Scientist: The target is the molybdopterin synthase sulfur carrier subunit from a Hyphomonadaceae bacterium: MAQFNVEIELYGAFRDFQQSGNIMLRLPIGANLAAIKAEFIAALKSHDPEFDSEALVEVSAFADDCTILGANYSLAGDAKLAILPPVNGG

The starting antibody Fv, numbered sequentially along each chain, is: VH: QVQLQQSGPGLVKPSQTLSLTCTVAGGSVSSSDDPWSWIRQPAGKGLEWIGRIRYGRPTNYNPSLKSRVTISVDTSKNQFSLRLSSVTAEDTAVYYCARGLRLDFGTPPDEEVWGKGTTVTVSS VL: AIRMTQSPSSLSASVGDRVTITCQASQDVFFVVNWYQQKPGKAPKLLIYVTYNLDTGVPSRFSGSGFGTDFTFTISSLQPEDIATYYCQQLYDGTLTFGQGTKLEIK

The predicted pose of the binder on its target:
Amino acid sequence: MAQFNVEIELYGAFRDFQQSGNIMLRLPIGANLAAIKAEFIAALKSHDPEFDSEALVEVSAFADDCTILGANYSLAGDAKLAILPPVNGG
Amino acid sequence: QVQLQQSGPGLVKPSQTLSLTCTVAGGSVSSSDDPWSWIRQPAGKGLEWIGRIRYGRPTNYNPSLKSRVTISVDTSKNQFSLRLSSVTAEDTAVYYCARGLRLDFGTPPDEEVWGKGTTVTVSS
Amino acid sequence: AIRMTQSPSSLSASVGDRVTITCQASQDVFFVVNWYQQKPGKAPKLLIYVTYNLDTGVPSRFSGSGFGTDFTFTISSLQPEDIATYYCQQLYDGTLTFGQGTKLEIK
């Protein structure tokens, strides 16, 4: 099964987890948003074993440069994405 | 830098297929990062996004139009095109092509580029 | 399909007034809504991206807020050059939807 590099650029509070400003993931072809999110959480826990902000990830958006990722997203190649925490609770 | 030149007929009969073409200068339709987009606006009404194509990536369409619309790229002519089938009077609008918005979540986005628009009338 | 319902459809206000326009999404679009200004005969111009952020050169009297389904666009002190039609835009899950627009006029 083909594997792709997924770069997640970190914004807002997420920048506290990685000085480089991004986290690199490996994910298979067809990975959906849930799979990307799970792998991202695992990577954050790897960088900070006391990571406890899964709730922040759940209310944050994953995006590319044109759209917010949702239920119909399916990984088809290397991707450059962003994770965007909410600025206010709305 | 990027400039867009629209072409296509201004009058289309009901039930026919509307076909519009946008020629890109100062850039390439085969760039996988650029969202080549179609938007329409009926006279005195709001904007309706039709869809976008990014070369080598899945094409995205407005779900309300998806059954009737095709957006395609011709790399040899550096063009992208809109085909809208089975038109009715409700498809009468100004049609714009654009290099759509590209977001950069750390800085302001790149400027969108819009064509001048093509007025399309659907009438017998 | 996600619908964006803008309110009001038209609005008259005086120079110096605070103007508020709202957009309601038919489902959760998180917090990524853009706002555009369109003057007659011209293409729309981005004012606010990702709900809160001013585009380059946009005056500070413009602001945005919201999360989920309810979004607000505000002009803190209306100026004569702000006469235009304003559109919200969502970009969730690969699609884009504009609100129907709010025509803003000066009394």

Colleague: Every structure and binding outcome here is predicted rather than measured.

Scientist: The first step is heavy R52->I + light F30->A + light G94->Q. Heavy R52 grazes target C66 and T67, light F30 lies against target V59, S60 and A61, and light G94's backbone hydrogen-bonds to target T67. What happens?

Colleague: Computed binding goes down sharply, and no reliable pose emerges. Lost aromatic packing or crowding at the glycine could be responsible.

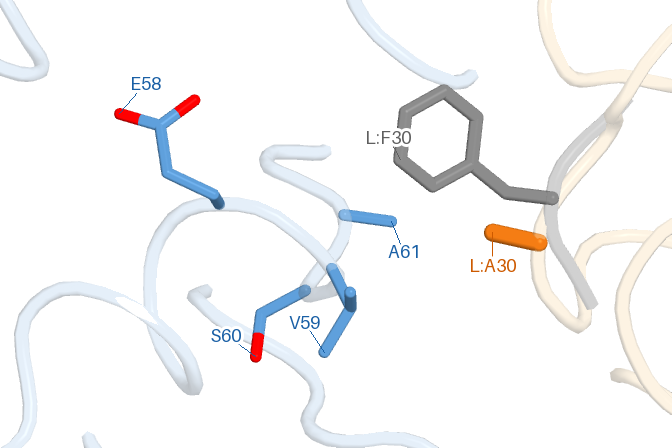
Light F30->A overlaid on the earlier pose near target E58 to A61, with the old side chain gray, the new one orange and the target blue. Throughout, dashed lines are the polar contacts of just the one model drawn; the text goes by what most predictions agree on, which may be fewer bonds.

Scientist: What about heavy R52->N + heavy L101->V + light Y52->N? Both heavy residues skim target C66, while light Y52 rests on target V87.

Colleague: The modelled interface deteriorates badly, leaving the antibody's placement uncertain. All three side chains shrink, perhaps removing several small supports together.

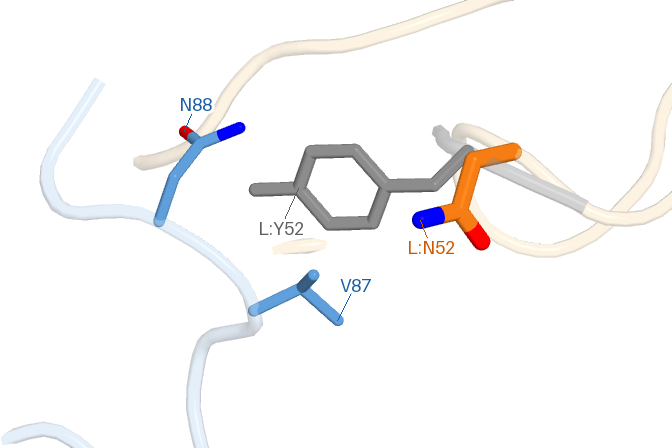
Light Y52->N overlaid on the earlier pose, beside target V87 and N88.

Scientist: Next is heavy G100->R + heavy D104->R + light F31->G. Heavy G100 has no stable contact, heavy D104 brushes target Y11, and light F31 covers target S60, A61 and L84 to P86.

Colleague: This is predicted to improve binding, and all three changes carry forward. None of the new residues holds a contact, but heavy L103 shifts its packing from target D65 to C66, T67 and I68. Added positive charge may suit this acidic site, though the contacts don't establish that.

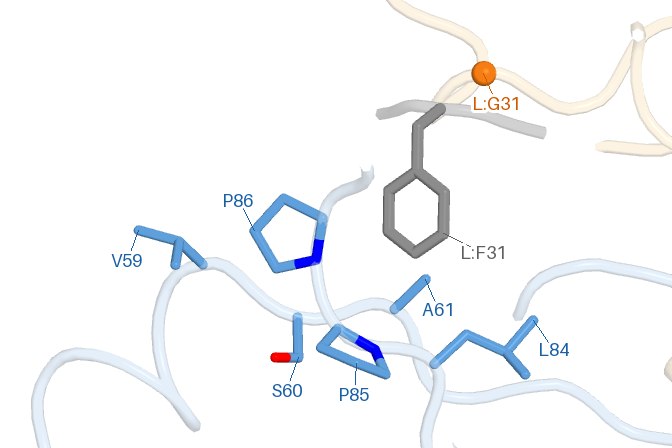
Light F31->G, with target V59 to A61 and L84 to P86.

Scientist: From there, heavy R54->N + heavy L103->N + light L91->V + light Y92->V? Heavy R54 forms salt bridges with target D64 and D65, and heavy L103 has that new packing. Light L91 bonds through its backbone to target T67 and I68, and light Y92 meets target I68 and G70.

Colleague: Computed binding goes down steeply, with no dependable pose. Losing both charge pairing and hydrophobic cover along one target loop is a plausible cause.

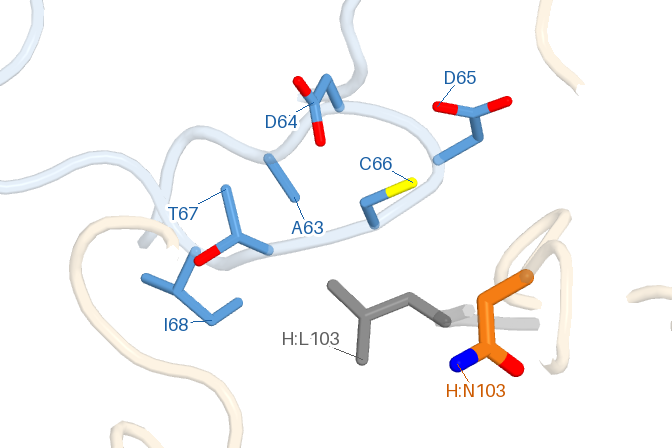
Heavy L103->N overlaid on the earlier pose, beside target A63 to I68.

Scientist: Consider heavy R57->Q + heavy L101->I + heavy G106->D + light F30->N. The heavy residues graze target D64, C66 and Y11, respectively. Light F30 now sits against target A61 and I68.

Colleague: The modelled interface improves, making this the best design so far. Light N30 packs against target S60 and A61 and hydrogen-bonds to the V59 backbone. Heavy Q57 and I101 make no lasting contact, and heavy D106 sits near the like-charged target E9. The new hydrogen bond may outweigh that repulsion, but no change is isolated.

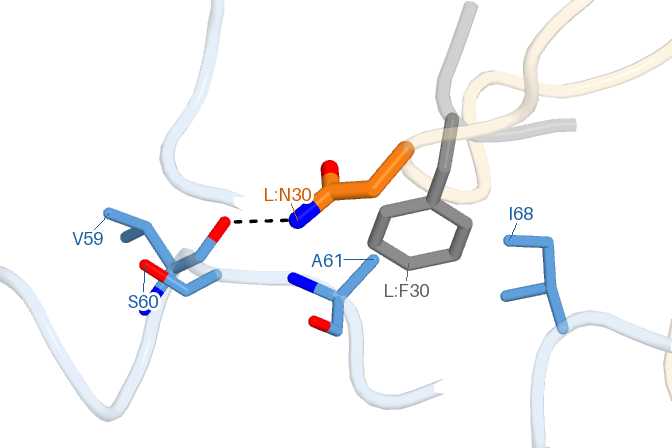
Light F30->N, with target V59, S60, A61 and I68.

Scientist: How about heavy S32->G + light G31->M + light L96->V? None of these positions consistently touches the target.

Colleague: That is predicted to impair binding severely. The pose shifts, light M31 reaches target V87, and heavy L103 leaves target C66 and I68. The changes may act indirectly, by altering the antibody's loop shapes.

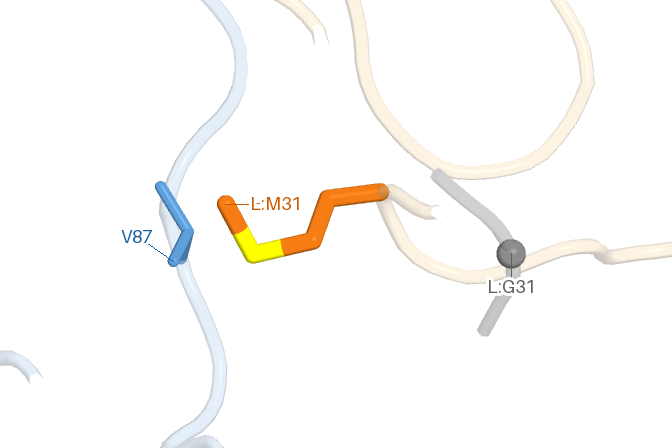
Light G31->M beside target V87, with the old binder overlaid on the new pose.

Scientist: Take heavy L103->E + heavy D106->S + light Y52->W + light D93->N. Heavy L103 covers target C66 to I68, heavy D106 neighbors target E9, and light Y52 contacts target V87 and G90. Light D93 hydrogen-bonds with target T67, I68, G70 and N72.

Colleague: Computed binding goes far down, and the complex has no trustworthy arrangement. Glutamate beside target D64 and D65 probably brings repulsion, and the asparagine may disturb the hydrogen-bond network.

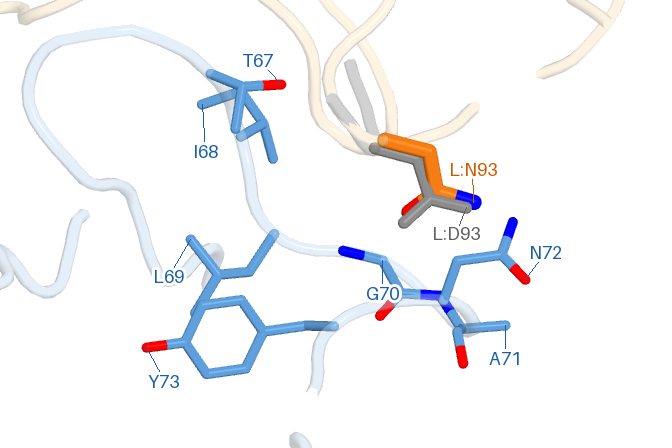
Light D93->N overlaid on the earlier pose, along target T67 to Y73.

Scientist: And heavy R52->I + heavy R54->L + heavy F105->A + light Y92->I? Heavy R52 touches target C66, heavy R54 pairs with target D65, and heavy F105 nestles against target Y11, A63 and L84. Light Y92 contacts target T67, I68 and G70.

Colleague: The modelled interface deteriorates greatly. In a shifted pose, both isoleucines retain packing, but heavy L54 only leans on target D65, and heavy A105 offers just a backbone hydrogen bond to target Y11. The missing salt bridge and aromatic ring are the likeliest costs.

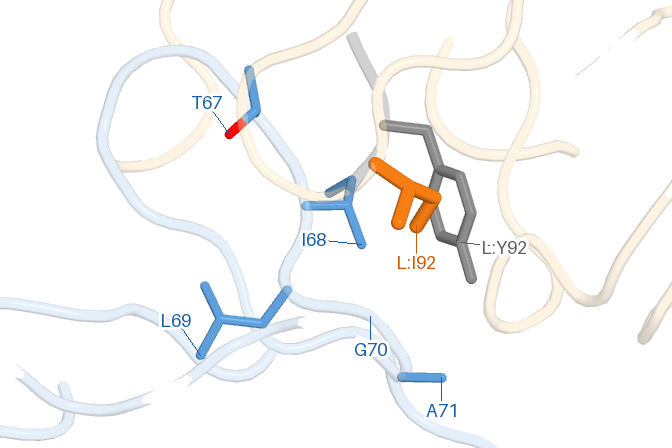
Light Y92->I, with target T67 to A71.

Scientist: What does heavy L103->Q + heavy D106->Q + light N30->T do? Heavy L103 still covers target C66 to I68, heavy D106 is near target E9, and light N30 bonds to target V59.

Colleague: It is predicted to impair binding substantially. Heavy Q103 keeps the backbone bond to target D65 but loses the packing, and light T30 merely brushes target A61. Heavy Q106 removes the charge conflict, apparently without making up for those losses.

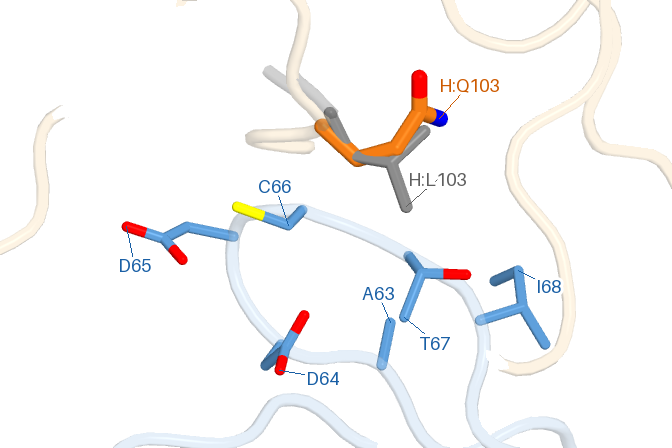
Heavy L103->Q, with target A63 to I68.

Scientist: Then heavy R100->P + heavy T107->K + light G31->M, all at positions without stable target contacts?

Colleague: Computed binding goes up, and these changes are kept. The new residues hold no contacts either, but light N30 gains packing against target L84 and a hydrogen bond to the P85 backbone. Heavy L103 trades target T67 and I68 for D65. Proline might stiffen its loop, and lysine might suit the acidic target. Light M31 also appears in an earlier unfavorable combination, so its own contribution is unclear.

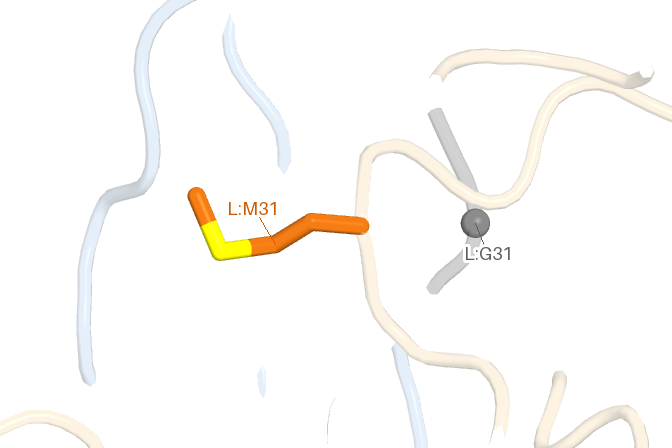
Light G31->M, with the old binder overlaid on the new pose and no target residue close enough to draw.

Scientist: Now light Y52->D + light Y92->H + light G94->N + light L96->V. Light Y52 has no regular contact at this point, and light Y92 rests on target I68. Light G94 bonds to target T67, which light L96 grazes.

Colleague: Computed binding is about unchanged, so the best design so far stands. Light H92 still packs against target I68, and light N94 keeps the backbone bond. Preserving those contacts probably explains the tolerance.

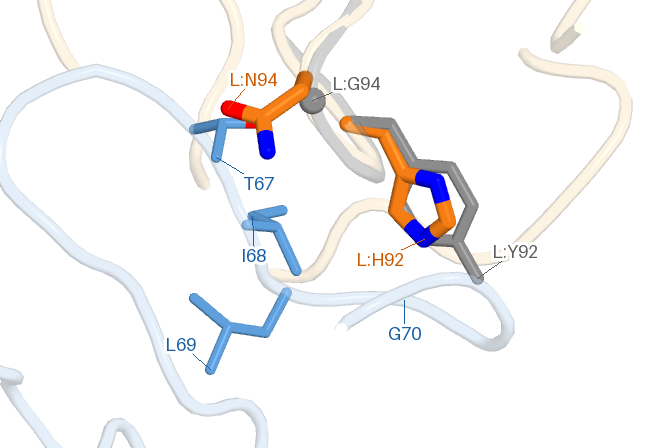
Light Y92->H + light G94->N, with target T67 to G70.

Scientist: What follows from heavy R52->E + heavy L103->M + light G94->V? Heavy R52 meets target C66, heavy L103 lies against target D65 and C66, and light G94 bonds to target T67.

Colleague: The modelled interface deteriorates severely, with no convincing pose. Reversing a charge near the target's aspartates is one suspect, and branched valine may fit poorly in place of glycine.

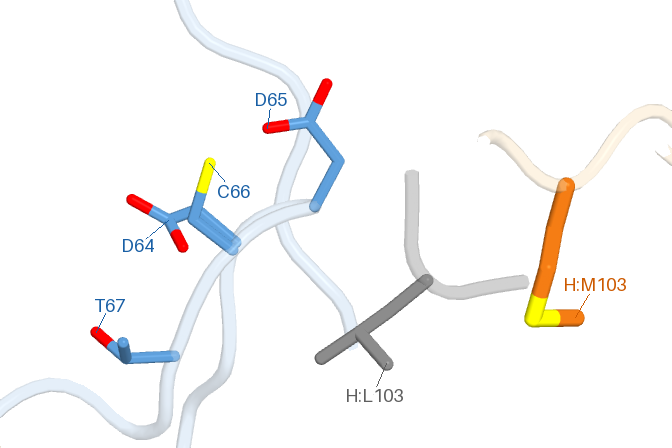
Heavy L103->M overlaid on the earlier pose, beside target D64 to T67.

Scientist: And heavy L103->V + light Y92->H + light G94->N? The old residues contact that same target stretch, D65 to I68.

Colleague: Computed binding goes down a long way. Heavy V103 retains the backbone bond but not the packing, and light N30 loses its hold on target L84 and P85. Both light changes are tolerated in an earlier combination, which suggests valine is the problem, perhaps because it is too short.

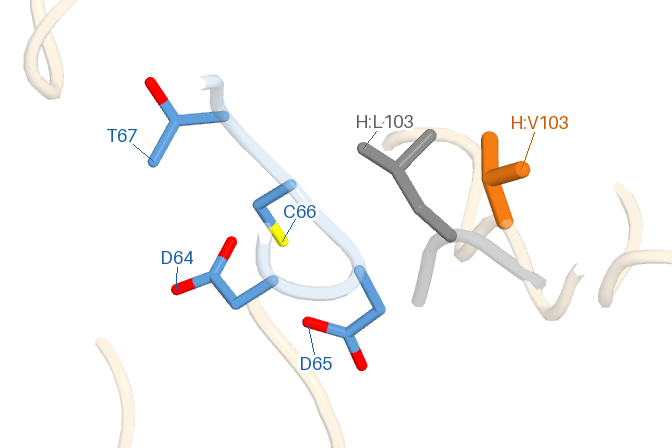
Heavy L103->V, with target D64 to T67.

Scientist: How does heavy R102->Y + light V29->Y + light L91->F + light G94->T fare? Heavy R102 forms a salt bridge with target D65. Light V29 skims target I68, light L91 contacts target T67 and I68, and light G94 bonds to target T67.

Colleague: The set is predicted to impair binding greatly. The pose moves, and although light F91 packs along target C66 to I68, light Y29 and T94 hold no contact. Heavy Y102 only grazes target D65 and C66, so lost charge pairing probably contributes.

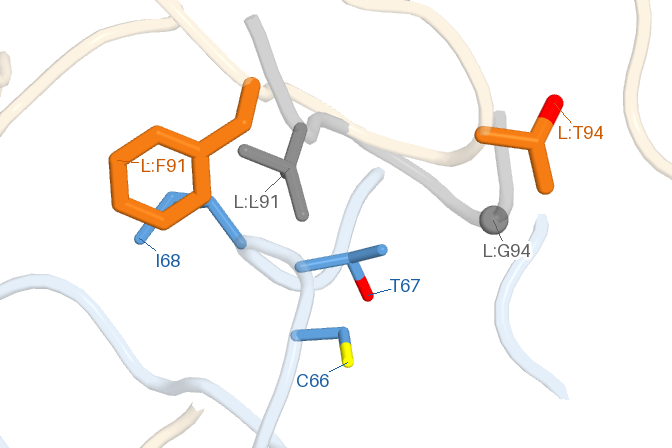
Light L91->F + light G94->T, with target C66, T67 and I68.

Scientist: What of heavy D33->H + heavy F105->V + light Y92->S? Heavy D33 has no persistent contact, heavy F105 sits against target Y11, A63, A82 and L84, and light Y92 covers target I68.

Colleague: Computed binding goes down heavily, and no pose is reliable. Two smaller side chains probably cannot cover the hydrophobic surfaces that the rings do.

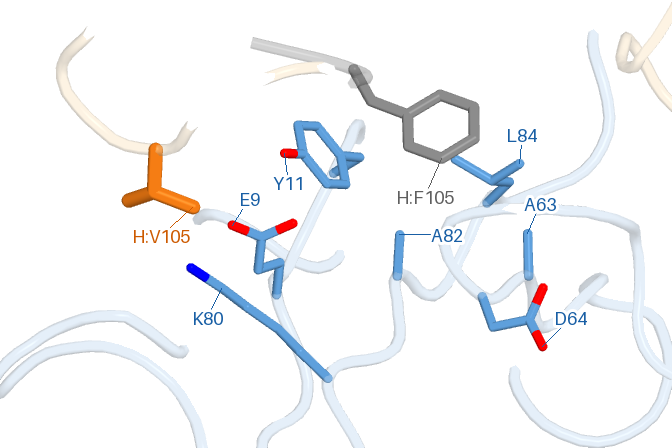
Heavy F105->V overlaid on the earlier pose, near target Y11, A63, A82 and L84.

Scientist: And heavy R54->H + heavy F105->W + light N30->Y + light Y92->Q? Heavy R54 pairs with target D65, heavy F105 and light Y92 cover those same surfaces, and light N30 bonds to the target backbone at L84 and P85.

Colleague: The modelled interface deteriorates sharply. Heavy W105 and light Q92 keep the packing, but heavy H54 loses the salt bridge, and light Y30 packs without the hydrogen bonds. Those polar losses may be the larger cost.

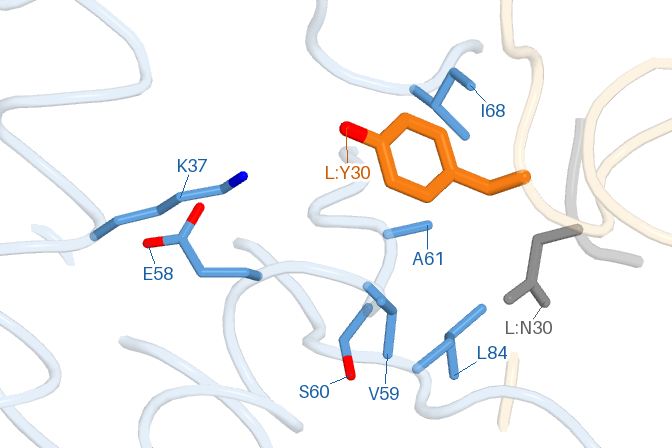
Light N30->Y, with target residues including V59, S60, A61, I68 and L84.

Scientist: Which design is best overall?

Colleague: The one from the tenth step, with computed binding far above the start. It carries heavy Q57, P100, I101, R104, D106 and K107, plus light N30 and M31: VH: QVQLQQSGPGLVKPSQTLSLTCTVAGGSVSSSDDPWSWIRQPAGKGLEWIGRIRYGQPTNYNPSLKSRVTISVDTSKNQFSLRLSSVTAEDTAVYYCARPIRLRFDKPPDEEVWGKGTTVTVSS VL: AIRMTQSPSSLSASVGDRVTITCQASQDVNMVVNWYQQKPGKAPKLLIYVTYNLDTGVPSRFSGSGFGTDFTFTISSLQPEDIATYYCQQLYDGTLTFGQGTKLEIK

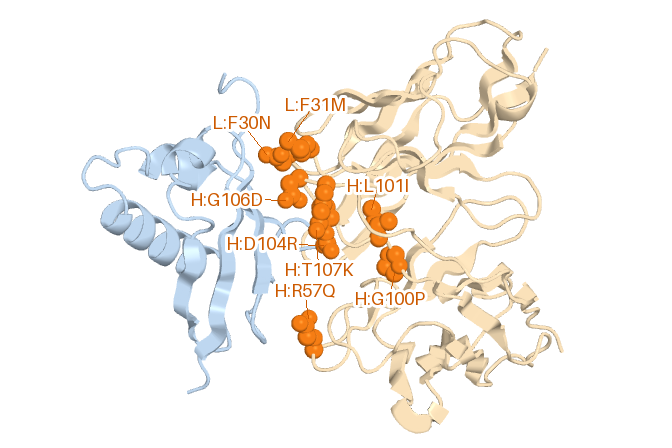
The final complex, with the target pale blue, the binder pale orange and side chains that differ from the start as orange spheres.

Scientist: So what does this target want from a binder?

Colleague: The predictions favor arginines at heavy 54 and 102 to pair with target D65, and leucine at heavy 103 to pack beside them, with heavy R52 against target C66. They favor an aromatic ring at heavy 105 over target Y11, A63, A82 and L84.

On the light chain, they favor N30 as a small hydrogen-bonding partner for the target backbone. Light L91 to G94 runs along the target loop from T67 to N72, with a ring at light 92 and light D93 supplying hydrogen bonds.

Combinations that remove those arginines, replace heavy L103, shrink heavy F105 or add acid near target D64 and D65 are predicted to impair binding. Because the changes come in groups, each preference remains an inference.